# Designing a minibinder for a DUF4936 protein

The target is a DUF4936 domain-containing protein from Burkholderiales.

Target sequence: MSDDFAALTATLPRSLFVYYRVPLAHQAAAREAINEIQQRLHEEHPGLTTRLMQRADTLEGSPEATWMEVYEHPNGVNAACEARLRDLADALPQGLIGARHVETFCPMASGL

Starting binder sequence: SNRELWEEIGELLAKHLNLTVEPNPYPGLLAFRFRDKDGNVYVLQYAERDGKPTYAFLIRKDGKFTLDVKNSADDAFAFARSLQ

A model of the two together, with the target as the first chain:
């Protein structure tokens, strides 16, 4: 009854959703830097899927956009990948993007 | 116009550092993307709000990014000339 029972237990694969504000004056600069981060993660974590999206209903005249980075993997985004993303993002220049907000989600089981 | 000055600053930067102009991969944004012989990347974005320009320099060098934001063409010219 020892380790065999625990080994049969599976966890649902988790995904990361990271959002923040970006000054419009920095959007090209931010695109360059975030693309670099996502490219490095792809190279380091085979099978990782990344997306970069922006909020579709931003008010006209707003000085900032809201971006969403999405990280998914068939086996779930592991702790090493999450730590690497944090380290790369922490190395970004001050003021390039706003504070990063990280949310973790997993799929709902059985059609929920 | 501040936009025309942005174009002049980009030409100066590229000539000063002997940069290759690459296509702008960011549709809808006014940005130059340059690369030097060592593979370093230089992005110079122009934006304007309420008649006030912003010249944002992003430089990728030695695996690190720096950002320098200038709010006048004079400061942006001076910054471009100062780069080595």
């Amino acid at each position: 009854m020892s380790d065999d029972f625990a080994a049969l237990t599976a966890t649902l694969p988790r995904s990361l959703f990271v959002y923040y504000r970006v000054p419009l004056a920095h959007q090209a600069a931010a695109r360059e830097a975030i693309n670099e981060i996502q490219q490095r993660l792809h190279e380091e974590h085979p099978g990782l899927t990344t997306r970069l999206m922006q909020r579709a209903d931003t008010l006209e005249g707003s000085p900032e956009a809201t971006w969403m980075e999405v990280y998914e993997h068939p086996n779930g985004v592991n702790a090493a990948c999450e730590a690497r993303l944090r380290d790369l993002a922490d190395a970004l220049p001050q003021g390039l993007i706003g504070a990063r907000h990280v949310e973790t989600f997993c799929p709902m089981a059985s059609g929920l | 116009s501040n936009r025309e000055l942005w174009e002049e600053i980009g030409e100066l930067l590229a000539k000063h550092l002997n940069l290759t102009v690459e296509p702008n991969p960011y549709p809808g944004l006014l940005a130059f993307r340059f690369r030097d012989k060592d593979g370093n990347v230089y992005v110079l974005q122009y934006a304007e709000r309420d008649g006030k320009p912003t010249y944002a320099f992003l430089i990728r060098k030695d695996g690190k990014f720096t950002l320098d934001v200038k709010n006048s063409a004079d400061d942006a010219f001076a910054f471009a000339r100062s780069l080595q």

All structures and binding effects here are computational predictions, not experimental measurements.

## Design 1

Q: Binder Ala56 only grazes target Ala25 and His26. What does swapping Ala56 to Val do?

A: Predicted affinity is higher, and this becomes the working design. Valine packs against both residues, probably filling a small gap with its extra methyl groups.

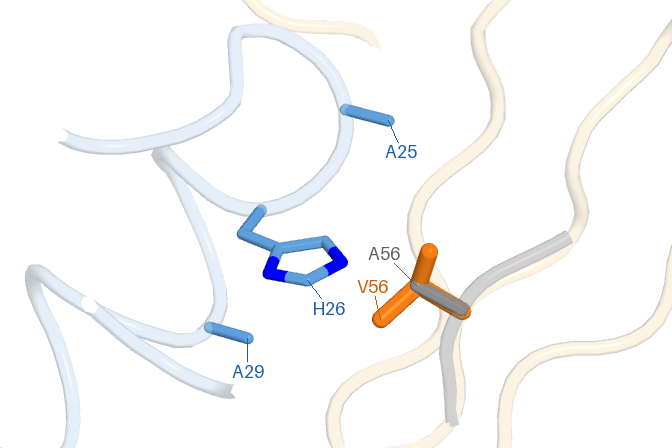
Ala56 to Val near target Ala25, His26 and Ala29, with the old side chain gray, the new one orange and the target blue. Only one of the repeated predictions is pictured each time, with dashes for its possible hydrogen bonds; the text follows the consensus of the predictions, so the two can differ.

## Design 2

Q: Binder Val43 touches target Ala28 and Glu32, Leu58 touches target Ala29 and Glu32, and Leu67 meets target Pro93, Gly95 and Leu96. What about Val43 to Asn, Leu58 to Tyr and Leu67 to Phe?

A: These swaps are expected to reduce affinity greatly and are dropped. Both rings find packing partners, but Asn43 hardly reaches the target, and binder Tyr26 and Gln45 lose contacts. Poorer packing around position 43 may contribute.

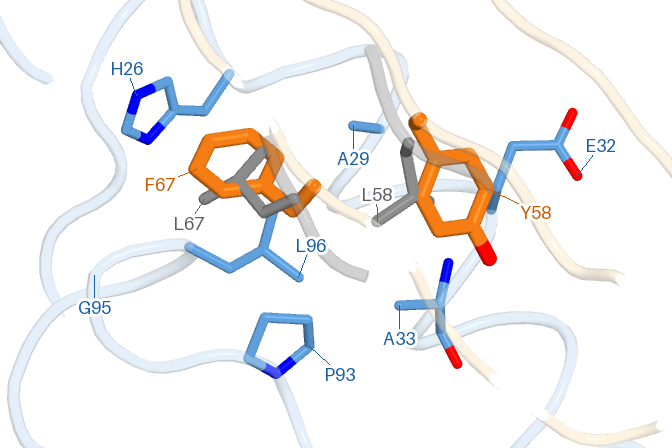
Leu67 to Phe and Leu58 to Tyr, with target His26, Ala29, Glu32, Pro93 and Leu96.

## Design 3

Q: Binder loop residues Val21 and Glu22 make no lasting target contact. How do Val21 to Gln and Glu22 to Asp fare?

A: The pair is predicted to be beneficial and joins the working design. Neither new residue engages the target, so contacts do not explain the gain.

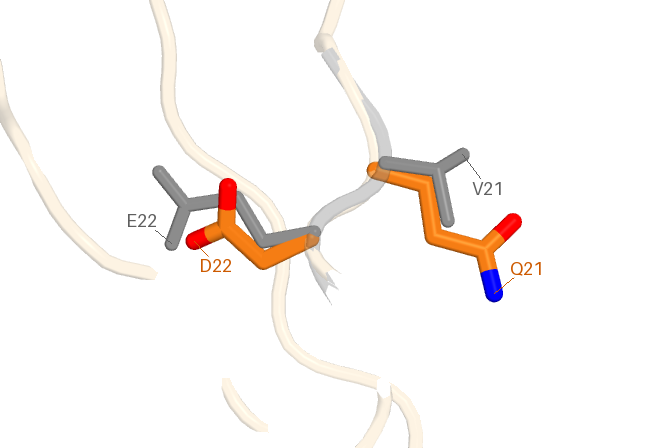
Val21 to Gln and Glu22 to Asp, with no target residue near enough to draw.

## Design 4

Q: Binder Leu29 rests on target Gln27 and Ala28, Arg33 forms a salt bridge with target Glu32, and Gln45 hydrogen-bonds to the target backbone at Leu24, Ala25, Gln27 and Ala28. What follows from Leu29 to Ile, Arg33 to Asp and Gln45 to Met?

A: Predicted affinity is far lower, and the working design stands. No reliable binding arrangement emerges. Plausibly, aspartate repels target Glu32 and methionine cannot replace the hydrogen bonds.

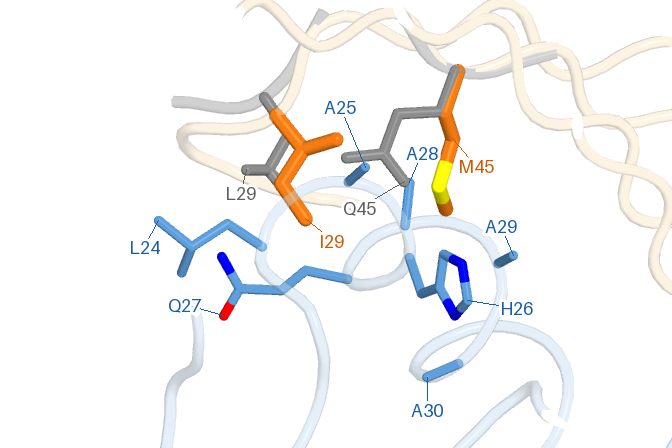
Gln45 to Met and Leu29 to Ile, overlaid on the earlier pose beside target Leu24 through Ala30.

## Design 5

Q: Binder Arg33 both packs against target Glu32 and pairs with its charge. What does Arg33 to His do alone?

A: It is predicted to be strongly deleterious, so arginine stays. The shorter, mostly uncharged histidine only brushes target Glu32, suggesting that the salt bridge matters.

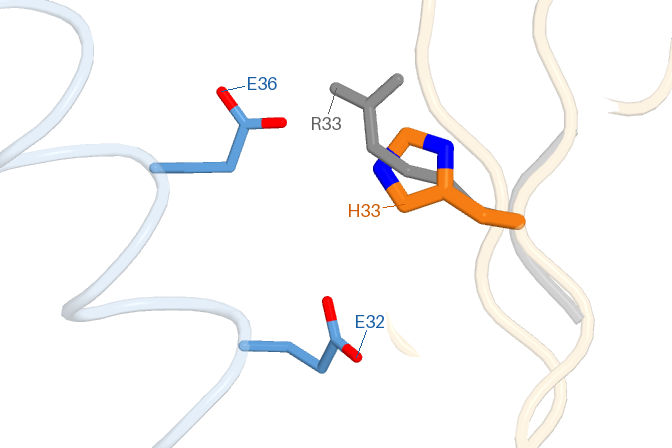
Arg33 to His near target Glu32 and Glu36, with the old binder overlaid on the new pose.

## Design 6

Q: Binder Gln45 bonds to the target backbone, Leu58 contacts target Ala29 and Glu32, and Arg60 forms a salt bridge with target Glu36. What happens with Gln45 to Ile, Leu58 to Trp and Arg60 to Trp?

A: The set is expected to reduce affinity sharply and is discarded. The binder cannot be placed with confidence. Lost polar bonds and crowding by two large rings are both possible causes.

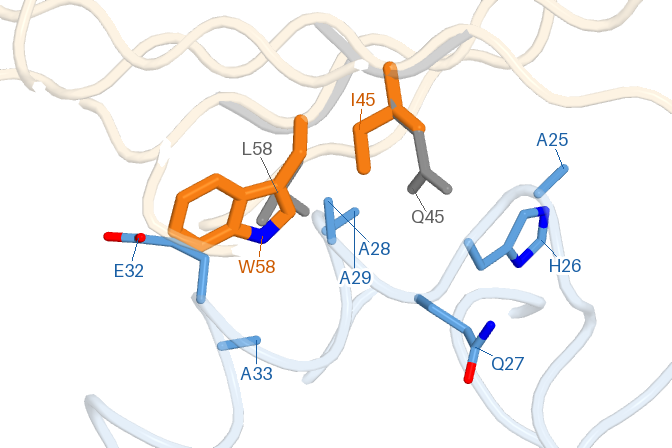
Gln45 to Ile and Leu58 to Trp, overlaid on the earlier pose near target Ala25 through Ala29, Glu32 and Ala33.

## Design 7

Q: Binder Trp6 and Pro27 lack stable target contacts, while Val56 sits against target Ala25 and His26. What comes of Trp6 to Phe, Pro27 to Gly and Val56 to Ala?

A: The combination is predicted to be neutral, and the working design is unchanged. Gly27 grazes target Arg31, Ala56 gives up packing, and binder Gln45 loses some contacts. Since valine helps in Design 1, the other swaps may offset its removal.

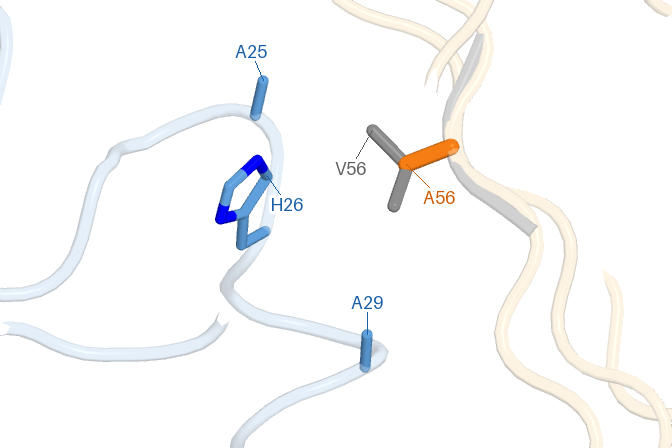
Val56 to Ala beside target Ala25, His26 and Ala29.

## Design 8

Q: Binder Pro27 has no steady partner, Ala31 brushes target Ala28, and Leu67 lies against target Pro93 and Leu96. What about Pro27 to Ala, Ala31 to Leu and Leu67 to Tyr?

A: Predicted affinity is much lower, and none is kept. Without a trustworthy model of the complex, crowding at position 31 or a poorly accommodated tyrosine hydroxyl remains a guess.

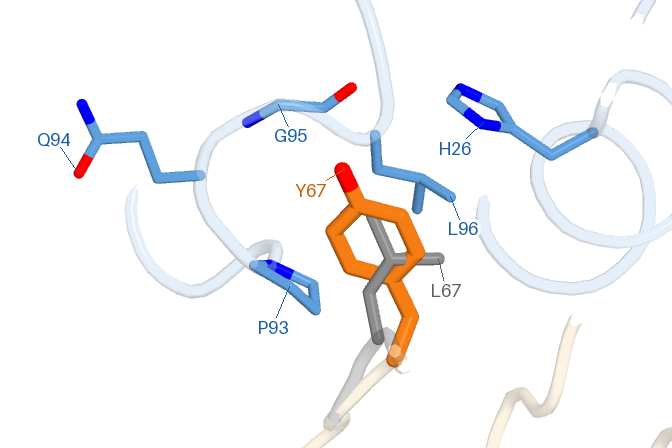
Leu67 to Tyr with target His26 and Pro93 through Leu96.

## Design 9

Q: Binder Tyr26 packs against target Ala28 and Arg31 and hydrogen-bonds to target Glu32, while Val69 skims target His26. How do Tyr26 to Arg and Val69 to Ala fare?

A: They are predicted to be highly deleterious and are left behind. The binder's placement becomes uncertain. Losing tyrosine's ring and hydroxyl seems the likelier cause, though neither swap is tested alone.

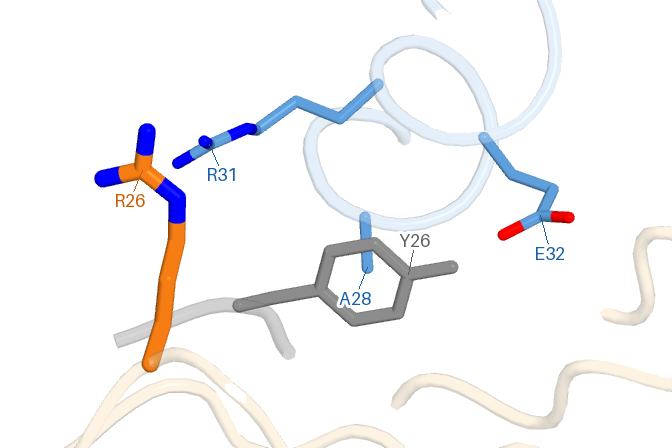
Tyr26 to Arg, overlaid on the earlier pose beside target Ala28, Arg31 and Glu32.

## Design 10

Q: Binder Gln45 bonds to the backbone of target Leu24, Ala25, Gln27 and Ala28, whereas Pro27 and Asn71 of the binder have no lasting contacts. What results from Pro27 to Gly, Gln45 to Glu and Asn71 to Asp?

A: Together they are expected to enhance affinity, and all three enter the working design. Glu45 bonds to the backbone of target Gln27, Ala28 and Ala29. These begin a helix, where exposed NH groups should suit a negative carboxylate. That may explain the gain, although the swap is not isolated. Gly27 grazes target Arg31 and Asp71 stays unengaged. Binder Val69 gains packing against target His26, while binder Tyr26, Val43 and Val56 each lose some.

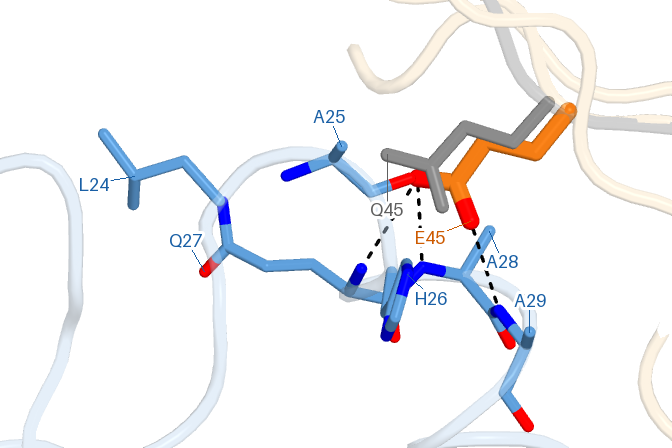
Gln45 to Glu beside target Leu24 through Ala29.

## Design 11

Q: Binder Ala31 lightly touches target Ala28, and Val43 leans on target Glu32. What do Ala31 to Lys and Val43 to Ile do?

A: Predicted affinity is far lower, so both are dropped. No dependable complex is modelled. Both side chains grow, perhaps leaving too little room for the target helix.

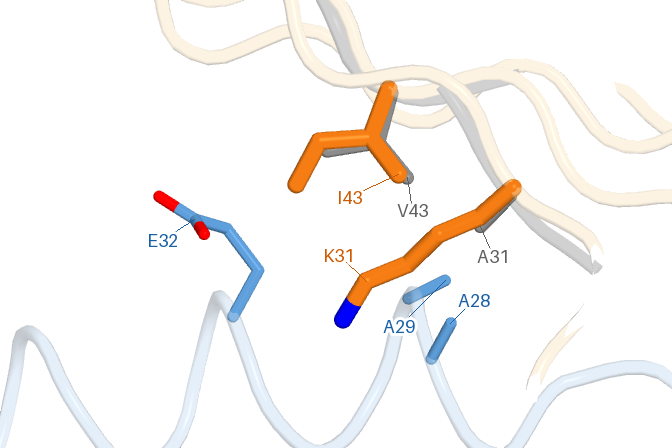
Val43 to Ile and Ala31 to Lys, overlaid on the earlier pose near target Ala28, Ala29 and Glu32.

## Design 12

Q: Binder Leu58 now nestles among target Ala29, Glu32 and Leu96. What is the effect of Leu58 to Tyr alone?

A: The swap is expected to reduce affinity, and leucine stays. Tyrosine keeps those partners and adds target Ala33 and Pro93, while binder Tyr26 regains target Arg31. However, binder Phe65 loses target Ala33 and binder Val69 loses target His26. The ring may gain contacts at its neighbours' expense.

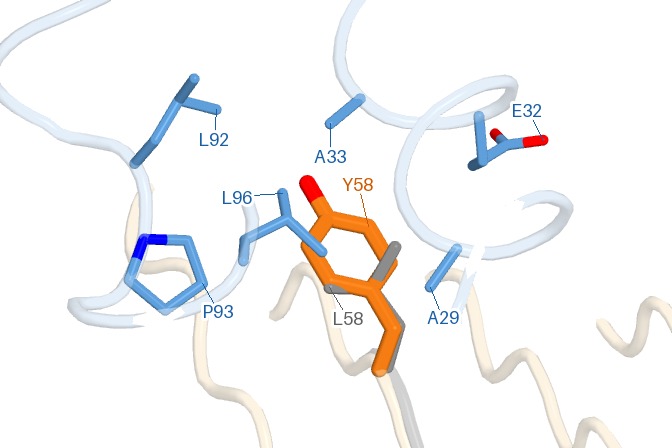
Leu58 to Tyr among target Ala29, Glu32, Ala33, Pro93 and Leu96.

## Design 13

Q: Binder Arg33 pairs with target Glu32, and Phe65 covers target Ala33, Glu36 and Pro93. What about Arg33 to Gln with Phe65 to Ile?

A: This design is predicted to be strongly deleterious and is set aside. Gln33 makes no salt bridge and Ile65 misses target Glu36, although binder Tyr26 and Val43 recover some packing. As in Design 5, the missing positive charge probably contributes.

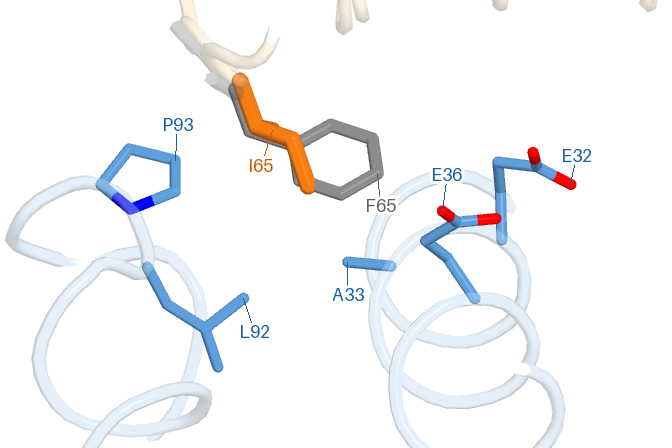
Phe65 to Ile near target Ala33, Glu36 and Pro93.

## Design 14

Q: Binder Leu29 contacts target Gln27 and Ala28, and Leu58 contacts target Ala29, Glu32 and Leu96. What follows from Leu29 to Ser and Leu58 to Gln?

A: Predicted affinity is much lower, so both leucines remain. The binder finds no convincing position, possibly because polar side chains replace hydrophobic cover over the target's alanines.

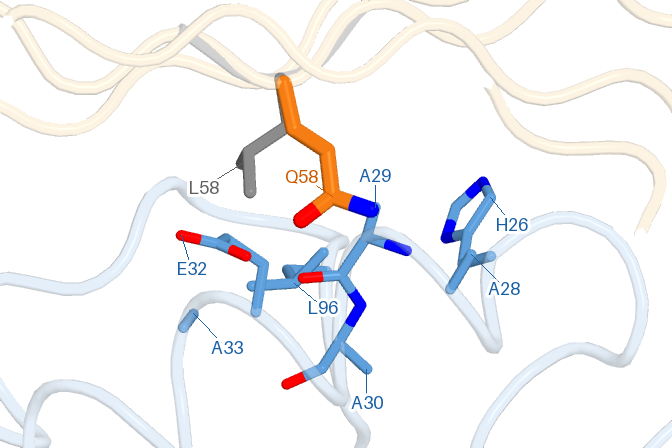
Leu58 to Gln, overlaid on the earlier pose near target Ala29, Glu32 and Leu96.

## Design 15

Q: Binder Arg49 bonds to the backbone of target Gly61 and touches target Pro63. Binder Leu67 meets target Pro93 and Leu96, and Val69 meets target His26. How do Arg49 to Glu, Leu67 to Phe and Val69 to Thr fare?

A: Predicted affinity is about the same, and the working design stands. Glu49 and Thr69 disengage, but Phe67 adds target His26 and Gly95, and binder Phe65 reaches target Leu92. Gains and losses may cancel, or each may matter little.

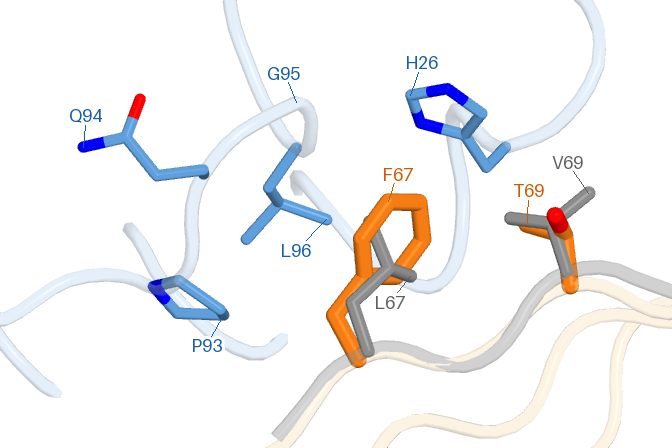
Leu67 to Phe and Val69 to Thr, with target His26 and Pro93 through Leu96.

## Design 16

Q: Binder Glu45 caps the target helix, Ala47 touches target Ala25, and Leu67 touches target Pro93 and Leu96. What comes of Glu45 to Gln, Ala47 to Trp and Leu67 to Tyr?

A: The trio is expected to reduce affinity greatly and is not kept. No reliable complex shows why. Earlier working designs tolerate Gln45, so the bulky tryptophan or the tyrosine, also present in Design 8, may be more disruptive.

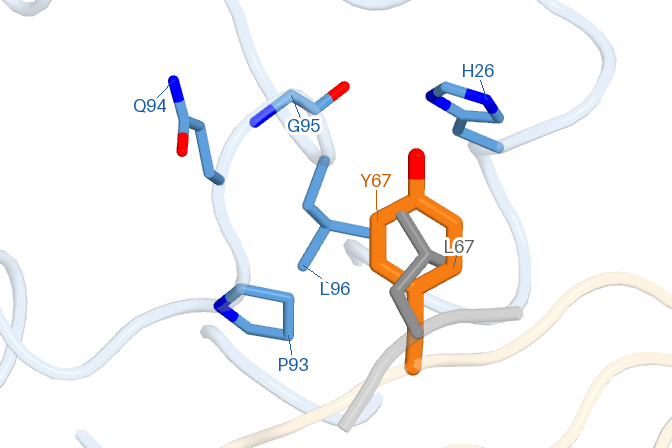
Leu67 to Tyr near target His26 and Pro93 through Leu96.

## What the target wants

Design 10 is the best overall, with far higher predicted affinity than the start. It carries Val21 to Gln, Glu22 to Asp, Pro27 to Gly, Gln45 to Glu, Ala56 to Val and Asn71 to Asp.

Final binder sequence: SNRELWEEIGELLAKHLNLTQDPNPYGGLLAFRFRDKDGNVYVLEYAERDGKPTYVFLIRKDGKFTLDVKDSADDAFAFARSLQ

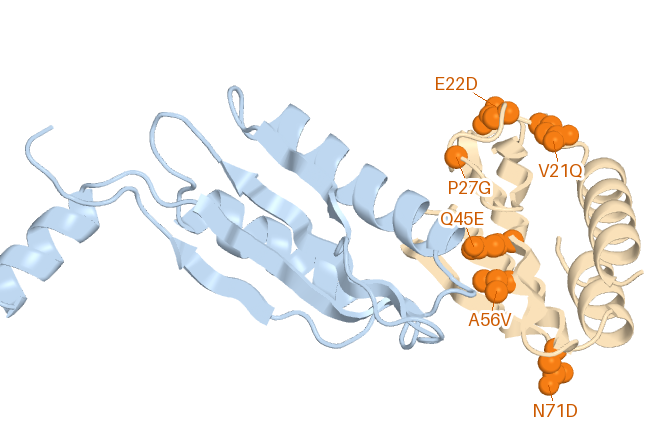
The final complex, with the target pale blue, the binder pale orange and side chains that differ from the start as orange spheres.

The predictions favor a binder sheet lying against the target helix that begins at Gln27. Binder position 45 appears to need a hydrogen-bond acceptor for that helix's first turn, with glutamate in the best design. Binder Arg33, the best-supported anchor, pairs with target Glu32, which also accepts a hydrogen bond from binder Tyr26. Binder Arg60 pairs with target Glu36.

Around these anchors, the predictions favor hydrophobic packing from binder Leu29, Val43, Val56, Leu58, Phe65 and Leu67, with phenylalanine apparently tolerated at 67. Single swaps argue against removing the charge at 33 or placing tyrosine at 58. Less certainly, combined swaps argue against bulk at 31 and 47, nonpolar residues at 45, tyrosine at 67, and polar replacements at 29, 43 and 58.